User: The target is an NAD(FAD)-dependent dehydrogenase from Alphaproteobacteria, or possibly one domain of it: MTQLKPVSDRLYVAGQIAPEDFAVAAEKGVHMVICNRPDGENPDQPTAQQMAHWAKEHGLSFVHIPVAGGQITPDAIARMEQALKEGWRDNGRVLAYCLSGMRSTALWAAAMVASKRQGVADVMSAAQMAGYDLTPLAPMLHMLEAQRPS

The starting design is an 88-residue minibinder: GLFREAFAAGGDFEEAIRGLQEAAERIPDEADRYALLNLALYLKYDPEGRRRLQRELRRISSLPPEEAAEEFDRWMEEEFRKFKEAFP

Backbone model:
């Protein structure tokens, strides 16, 4: 059973989830699952299409926003912003996952800062509390914070 | 390799950072390009990142230019790999 780690009251992050984790996520009020793993990263990982199928069987929406390594792009940030907004409708929660949860946490932090929902210190503190050190990306986060509102 | 050109002209800190940003422009894969741009921001602004780049530039500053460029390329290839590996 994969550990779902809260980084806010509306988002869990996790490492690679299994089919049985969708029922647990639904019980915790998750409405949307976001996969941040590129397909084929490991040969035995489920494809995003298979994960989307299992999410649908549990009444959850599914979004695939692949991020490799430290490769957070403006497009990935914008797609994460949009997905989170959609998943949070109607008091929904979101579960985002990658291999370890690190990339999902980093992309969430970038989306929060870029959309002016949270500041850099707040997202870095929340990430640290969930076990993720975003220090290597702090300069990128500060640059996003300094940019004009979307 | 990819980072040899970033070291050219004198090898000072600001020139190395500019060179890394220019090297990123030549990477066709968007994801790798932004990974290198993020690493360049870390080396430019993070206190530990800055110290590591400055130390490397000092270490190679006494080498002949071609040798210094090769050493810088090797060091940056390792830094780039490590940076990407920090995000499993």
């Amino acid at each position: 059973m994969t550990q779902l780690k809260p980084v806010s009251d509306r988002l869990y992050v996790a490492g690679q989830i299994a089919p049985e984790d969708f029922a647990v996520a639904a019980e915790k009020g998750v409405h949307m699952v976001i996969c941040n793993r590129p397909d084929g990263e490991n040969p035995d990982q489920p494809t995003a299409q298979q994960m989307a199928h299992w999410a649908k069987e549990h009444g959850l929406s599914f979004v695939h926003i692949p991020v490799a390594g430290g490769q957070i792009t403006p497009d990935a940030i914008a797609r994460m912003e949009q997905a989170l907004k959609e998943g949070w409708r109607d008091n929904g929660r979101v579960l985002a996952y990658c291999l370890s949860g690190m990339r999902s946490t980093a992309l969430w932090a970038a989306a929060m800062v870029a959309s002016k929902r949270q500041g850099v210190a707040d997202v870095m503190s929340a990430a640290q509390m969930a076990g993720y050190d975003l220090t290597p990306l702090a300069p990128m986060l500060h640059m996003l914070e300094a940019q004009r509102p979307s | 390799g990819l980072f040899r050109e970033a070291f050219a002209a004198g090898g000072d800190f600001e020139e190395a950072i500019r060179g890394l940003q220019e090297a990123a422009e030549r990477i066709p894969d968007e994801a790798d390009r932004y990974a290198l741009l993020n690493l360049a921001l870390y080396l430019k602004y993070d206190p530990e990142g800055r110290r590591r780049l400055q130390r490397e530039l000092r270490r190679i500053s006494s080498l002949p230019p071609e040798e210094a460029a090769e050493e810088f390329d090797r060091w940056m290839e390792e830094e780039f790999r490590k940076f990407k590996e920090a995000f499993p």

Where do they meet?

Expert: The target offers a loop and helix start at G69 to P74, a patch around S100 to R103, and a largely nonpolar helical face including P136, L137, P139, M140 and M143. The binder covers these with its helix 2, part of helix 4, and its tail residues F87 and P88. All structures and changes in binding here come from computation, not experiment. Each step is compared with the parent, the best design up to that point.

User: What does F83I do in helix 4?

Expert: It scores far below the starting design. Binder F83 rests against target P136, and with isoleucine the complex cannot be placed reliably. A smaller, branched side chain may fill this space poorly or unsettle the helix.

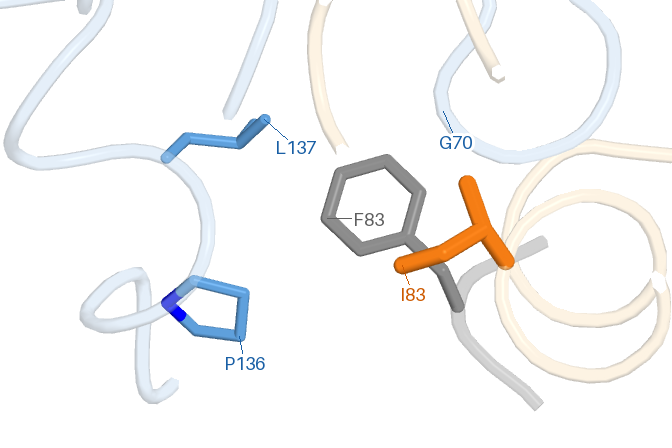
F83I laid onto the parent's pose near target G70, P136 and L137, with the old side chain gray, the new one orange and target residues blue. In every panel, a dashed line is a polar contact in that particular model; the text counts only contacts that most of the models share.

User: And E30L+P88W?

Expert: The pair ranks far lower. In the parent, E30 only grazes target T73, while P88 lies against target S100 and M102 and makes a backbone hydrogen bond to S100. The variant has no dependable pose, and either swap could be responsible.

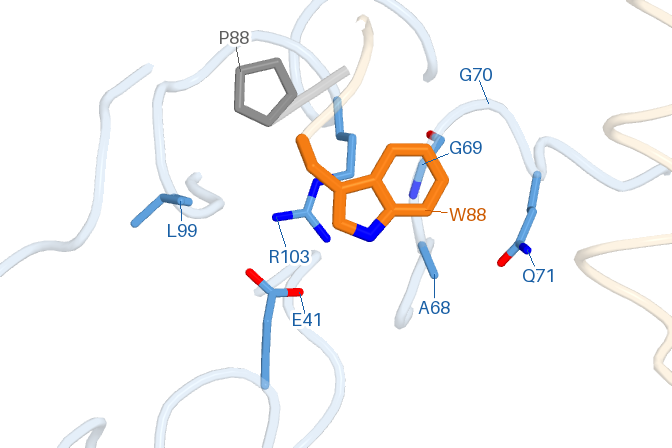
P88W overlaid on the parent's pose, with target G69, G70, L99 and R103.

User: How about Y45D+A86R?

Expert: This scores above the parent, and both swaps are carried forward. In helix 2, D45 keeps the contact Y45 had with target P139. In helix 4, A86 hardly reaches target M102, whereas R86 lies against target P136, which binder F83 and F87 no longer press against. Arginine's long nonpolar stem may suit the proline ring, though neither swap can be credited alone.

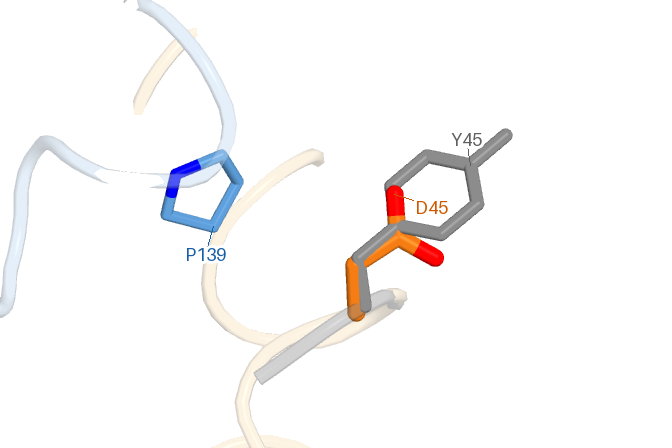
Y45D beside target P139.

User: What happens with K82R+F87M?

Expert: Predicted affinity is much lower, and the binding mode becomes uncertain. Binder K82 has no lasting target contact, but F87 nestles among target G69, G70, M102 and L137 and hydrogen-bonds to R103 through its backbone. That makes F87M the likelier cause, although this step cannot separate them.

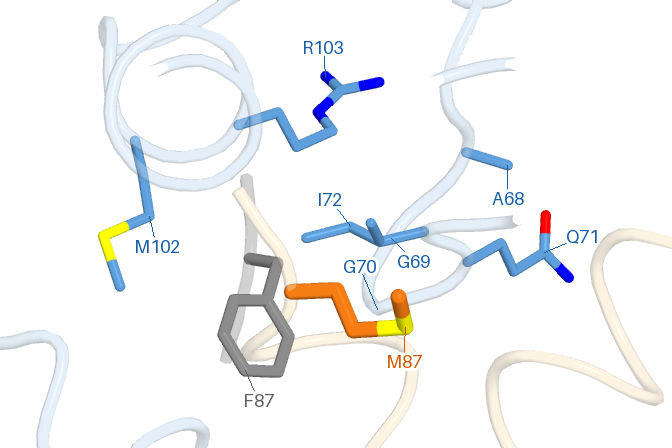
F87M laid onto the parent's pose, near target G69, G70, M102 and R103.

User: What about A35G, in helix 2?

Expert: It is predicted to strengthen binding greatly, so the parent now carries A35G+Y45D+A86R. Binder A35 sits against target Q71, while G35 only brushes G70 and Q71. Elsewhere, binder L41 gains target P139 and binder K84 gains target Q71. Glycine usually costs helix stability, but here losing the methyl group may let the binder settle more snugly around the target loop.

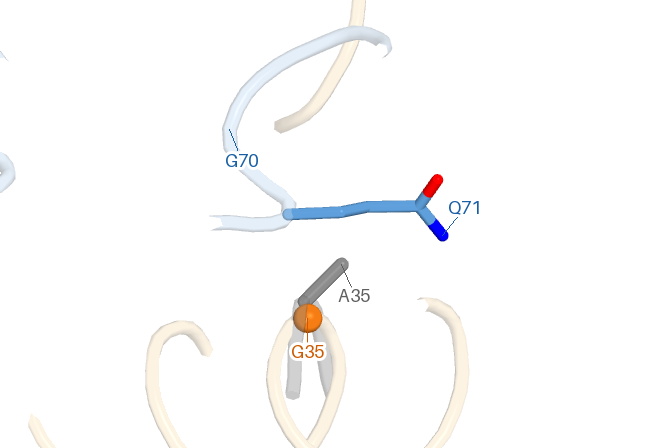
A35G next to target G70 and Q71.

User: And F87M by itself?

Expert: It ranks far below the new parent, with no trustworthy pose. The swap is therefore damaging on its own in the predictions. Flexible methionine probably cannot match the flat phenyl ring against target G69 and G70, whose backbone is exposed for lack of side chains.

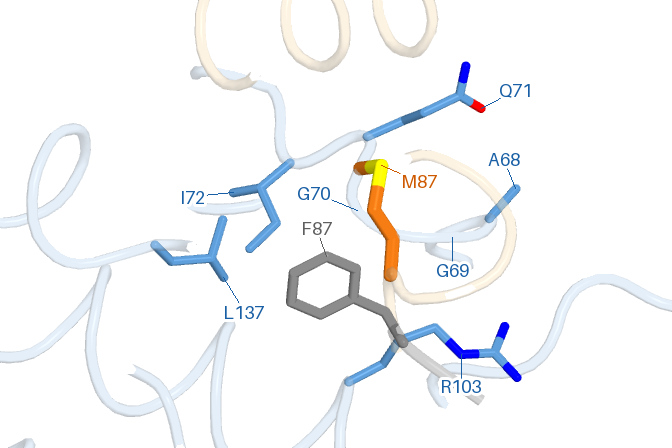
F87M overlaid on the parent's pose, with target G69, G70, R103 and L137.

User: What does F87M+P88R give?

Expert: Predicted binding is much weaker. Binder M87 keeps target G70, M102 and L137 but loses G69. The backbone hydrogen bond to target R103 passes from binder position 87 to R88, which lacks proline's contacts with target S100 and M102. Binder N38 also loses its bond to target G70, so the change reaches beyond the tail.

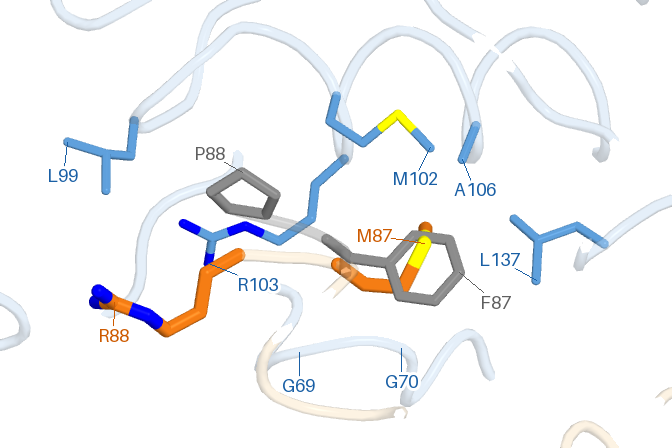
F87M+P88R among target G69, G70, M102, R103 and L137.

User: How does R86K fare?

Expert: It scores far below the parent. Binder R86 leans on target P136, and the lysine variant finds no clear placement. Both are positively charged, so arginine's reach or flat guanidinium group may be what counts.

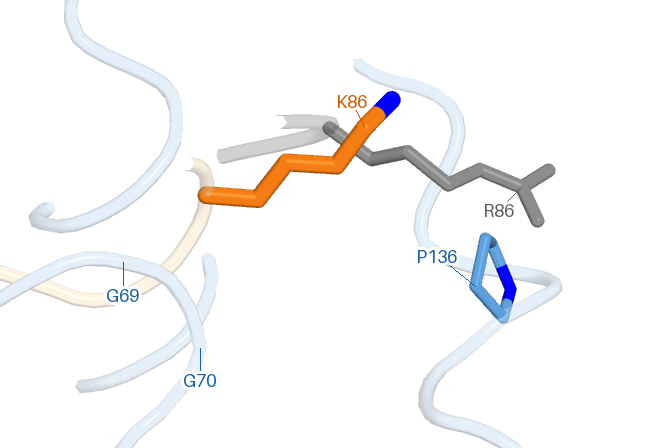
R86K laid onto the parent's pose, near target G69, G70 and P136.

User: And E30D+Y34R, both in helix 2?

Expert: Together they are predicted to be severely damaging. In this parent E30 touches target T73, and Y34 covers target T73 and P74. The variant's pose is unreliable. Shortening one side chain and replacing the other's ring could uncover that patch, but their shares are unknown.

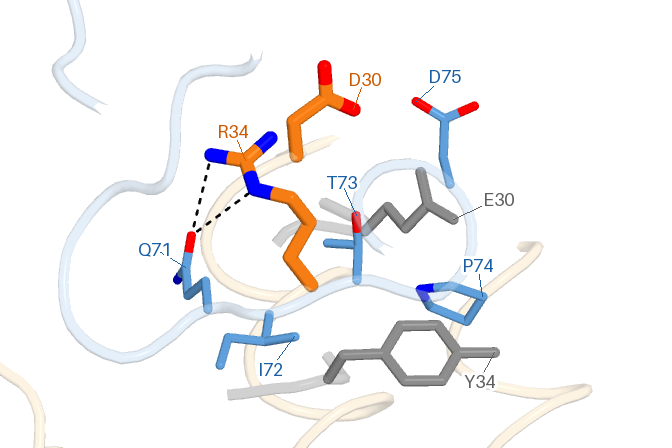
E30D+Y34R near target Q71, T73, P74 and D75.

User: What about A31N?

Expert: This ranks much lower and leaves the pose in doubt. Binder A31 sits directly against target Q71, where there may be too little room for a larger, polar side chain.

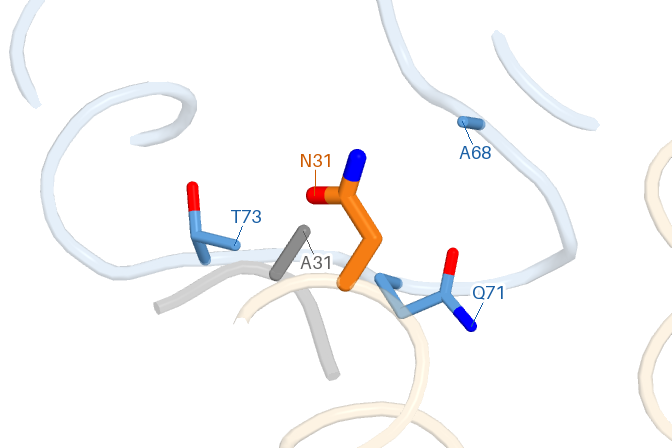
A31N with target A68, Q71 and T73.

User: What does N38A do?

Expert: It is predicted to be tolerated, scoring about level with the parent, and is not kept. Binder N38 hydrogen-bonds to the backbone of target G70 and touches M140, while A38 only skims target L137 and M140. Binder A31 gains a backbone hydrogen bond to target Q71, which may offset the loss.

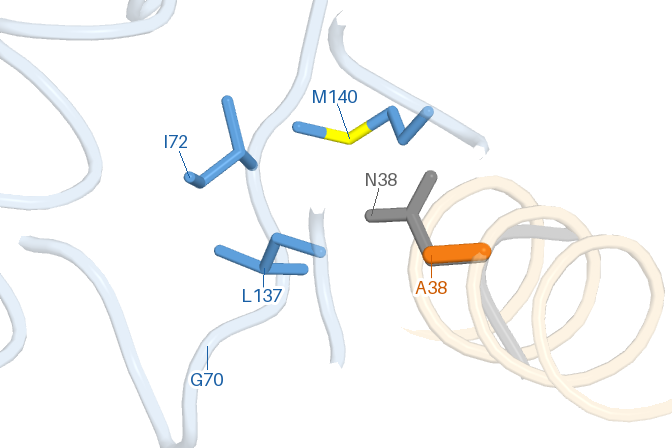
N38A among target G70, I72, L137 and M140.

User: And Y42T?

Expert: Predicted affinity drops sharply. Binder Y42 lies against target P136, whereas T42 hydrogen-bonds to that residue's backbone. Binder A31 also gains a bond to target Q71, and binder F83 reaches target G70. Aromatic rings pair well with proline, and the new contacts apparently do not make up for losing this one.

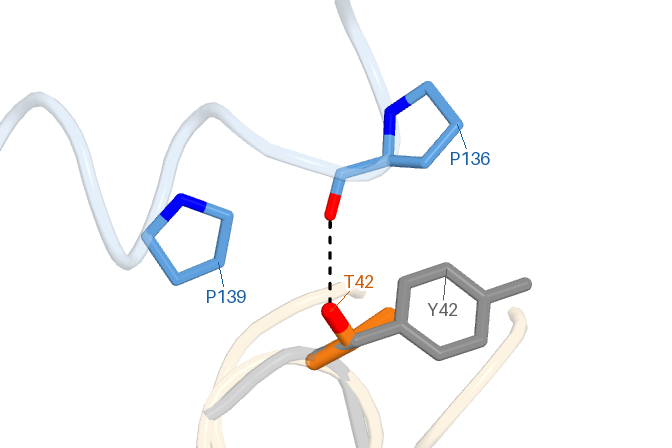
Y42T beside target P136 and P139.

User: How does F87Y compare?

Expert: It scores far below the parent, without a credible pose. The ring remains, but the added hydroxyl may lack room or a partner among target G69, G70, M102 and L137. Taken with methionine, this suggests a site that needs phenylalanine's particular shape and nonpolar character.

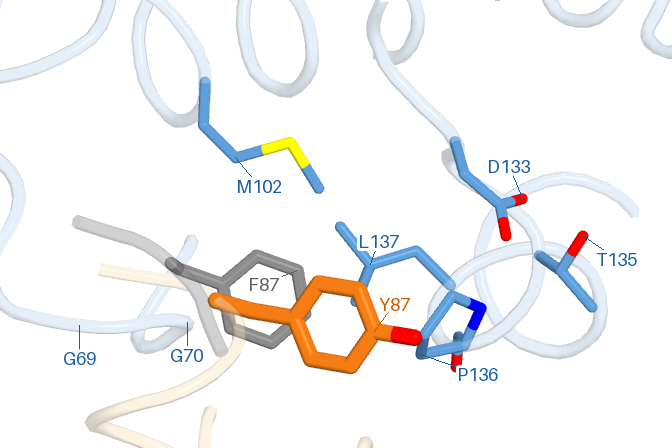
F87Y overlaid on the parent's pose, with target G69, G70, M102 and L137.

User: What comes of L41Y+D46E?

Expert: The ranking is essentially unchanged, and the parent stays. Binder Y41 keeps target P139 and M143 but gives up the contact L41 makes with M140. In the loop after helix 2, the longer E46 rests on target T135 and P139, which D46 scarcely reaches. The swaps may offset each other, or both may be neutral.

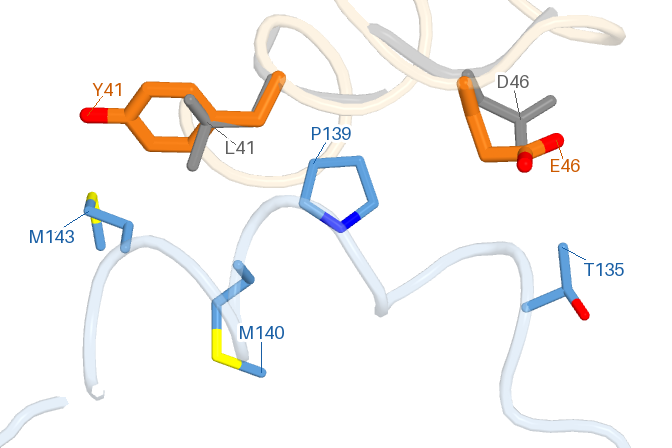
L41Y+D46E along target T135, P139, M140 and M143.

User: And Y34F+K84R?

Expert: The pair is predicted to weaken binding greatly, and no firm pose emerges. In the parent, Y34 covers target T73 and P74, and K84 touches target Q71. Both swaps are conservative, and the contacts do not reveal whether the missing hydroxyl or the bulkier arginine matters.

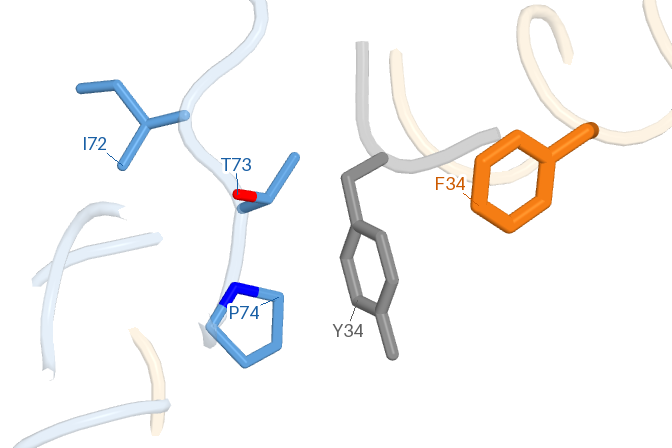
Y34F laid onto the parent's pose, near target I72, T73 and P74.

User: What about P88F?

Expert: It ranks far lower. Binder F88 keeps the backbone hydrogen bond to target S100 but loses proline's close fit against S100 and M102. Proline's compact ring and restricted backbone probably seat the tail in a way that larger side chains do not.

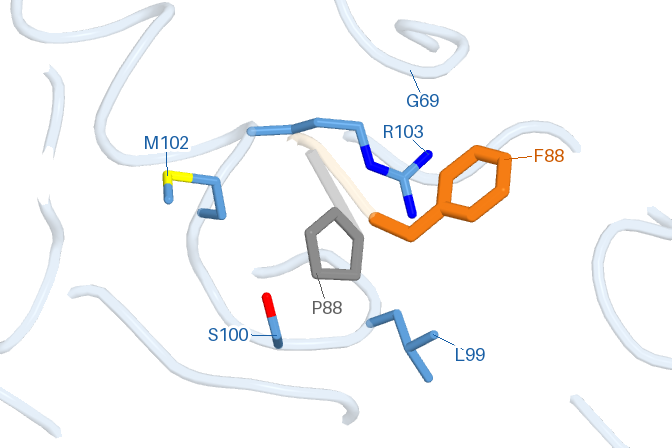
P88F with target L99, S100, M102 and R103.

User: What does F83V+P88K do?

Expert: Predicted affinity is far lower, with an unresolved pose. Binder P88's fit against target S100 and M102 is again at stake. Binder F83 now only grazes target P136 and L137, so any importance it has may lie in supporting the binder's fold. Either swap could explain the drop.

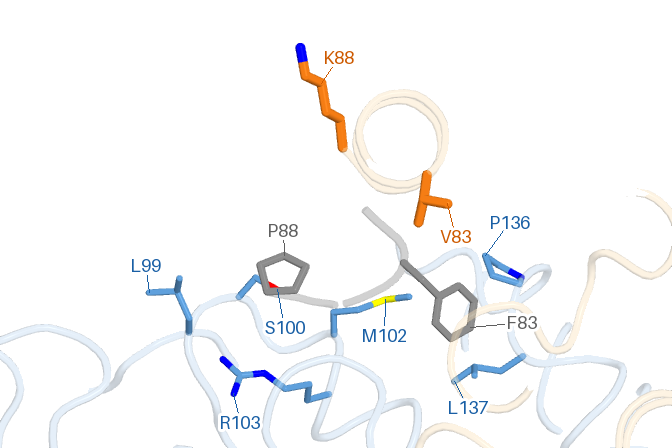
F83V+P88K overlaid on the parent's pose, with target S100, M102, P136 and L137.

User: And F80L+P88R?

Expert: This scores below the parent, though by a smaller margin than the other tail variants. In helix 4, L80 loses F80's faint contact with target Q71. Binder R88 trades target S100 and M102 for L99 and a backbone hydrogen bond to R103. Binder N38 gains a bond to the backbone of target I72, and binder F87 regains target P136. However, binder N38, L41 and K84 lose target M140, P139 and Q71, respectively. The interface seems to shift, and neither swap can be singled out.

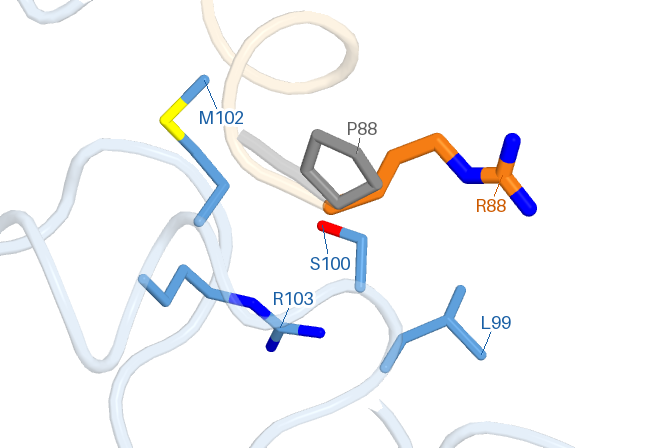
P88R near target L99, S100, M102 and R103.

User: How does D32N fare?

Expert: It is predicted to be highly damaging, leaving no convincing pose. Binder D32, in helix 2, hydrogen-bonds to target Q71. Asparagine is similar in size but uncharged, so the carboxylate may be the better partner for glutamine's amide.

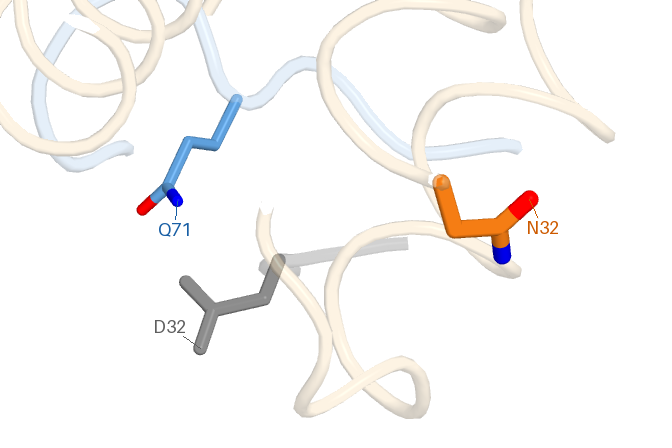
D32N laid onto the parent's pose, beside target Q71.

User: Which design comes out best overall?

Expert: The one with A35G+Y45D+A86R, which ranks far above the start and has a confidently predicted interface: GLFREAFAAGGDFEEAIRGLQEAAERIPDEADRYGLLNLALYLKDDPEGRRRLQRELRRISSLPPEEAAEEFDRWMEEEFRKFKERFP

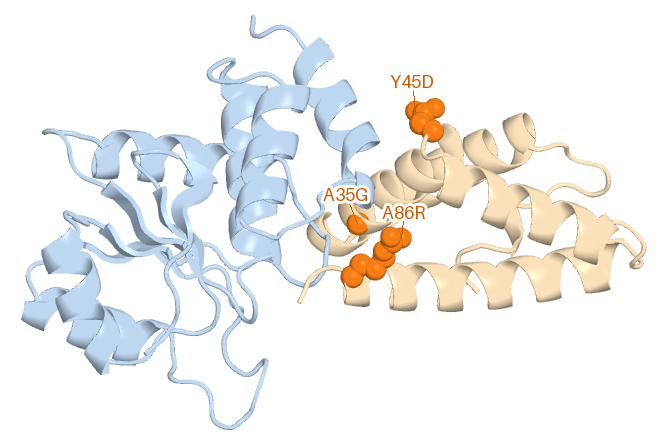
The whole final complex, with the target pale blue, the binder pale orange and side chains that differ from the start as orange spheres.

User: So what does this target want from a binder?

Expert: Around target G70 and Q71, the predictions favor a close fit from helix 2, with glycine at binder position 35, a small alanine at 31 and aspartate at 32 for the hydrogen bond. At target P136, they favor broad, flat side chains, binder Y42 and R86. In the tail, they favor F87 between the target's glycine loop, M102 and L137, followed by P88 against target S100 and M102. Binder F83 is worth keeping, as is Y34 over target T73 and P74, though the evidence for Y34 comes only from paired swaps.

There appears to be more freedom at binder position 38, and at 41, 45 and 46 along the target's P139 face. The predictions argue against adding bulk at binder position 31, replacing either tail residue, or trading the ring at 42 for a hydrogen bond. Even close substitutes such as D32N, R86K and F87Y rank far lower, so similar chemistry is no guarantee at this site.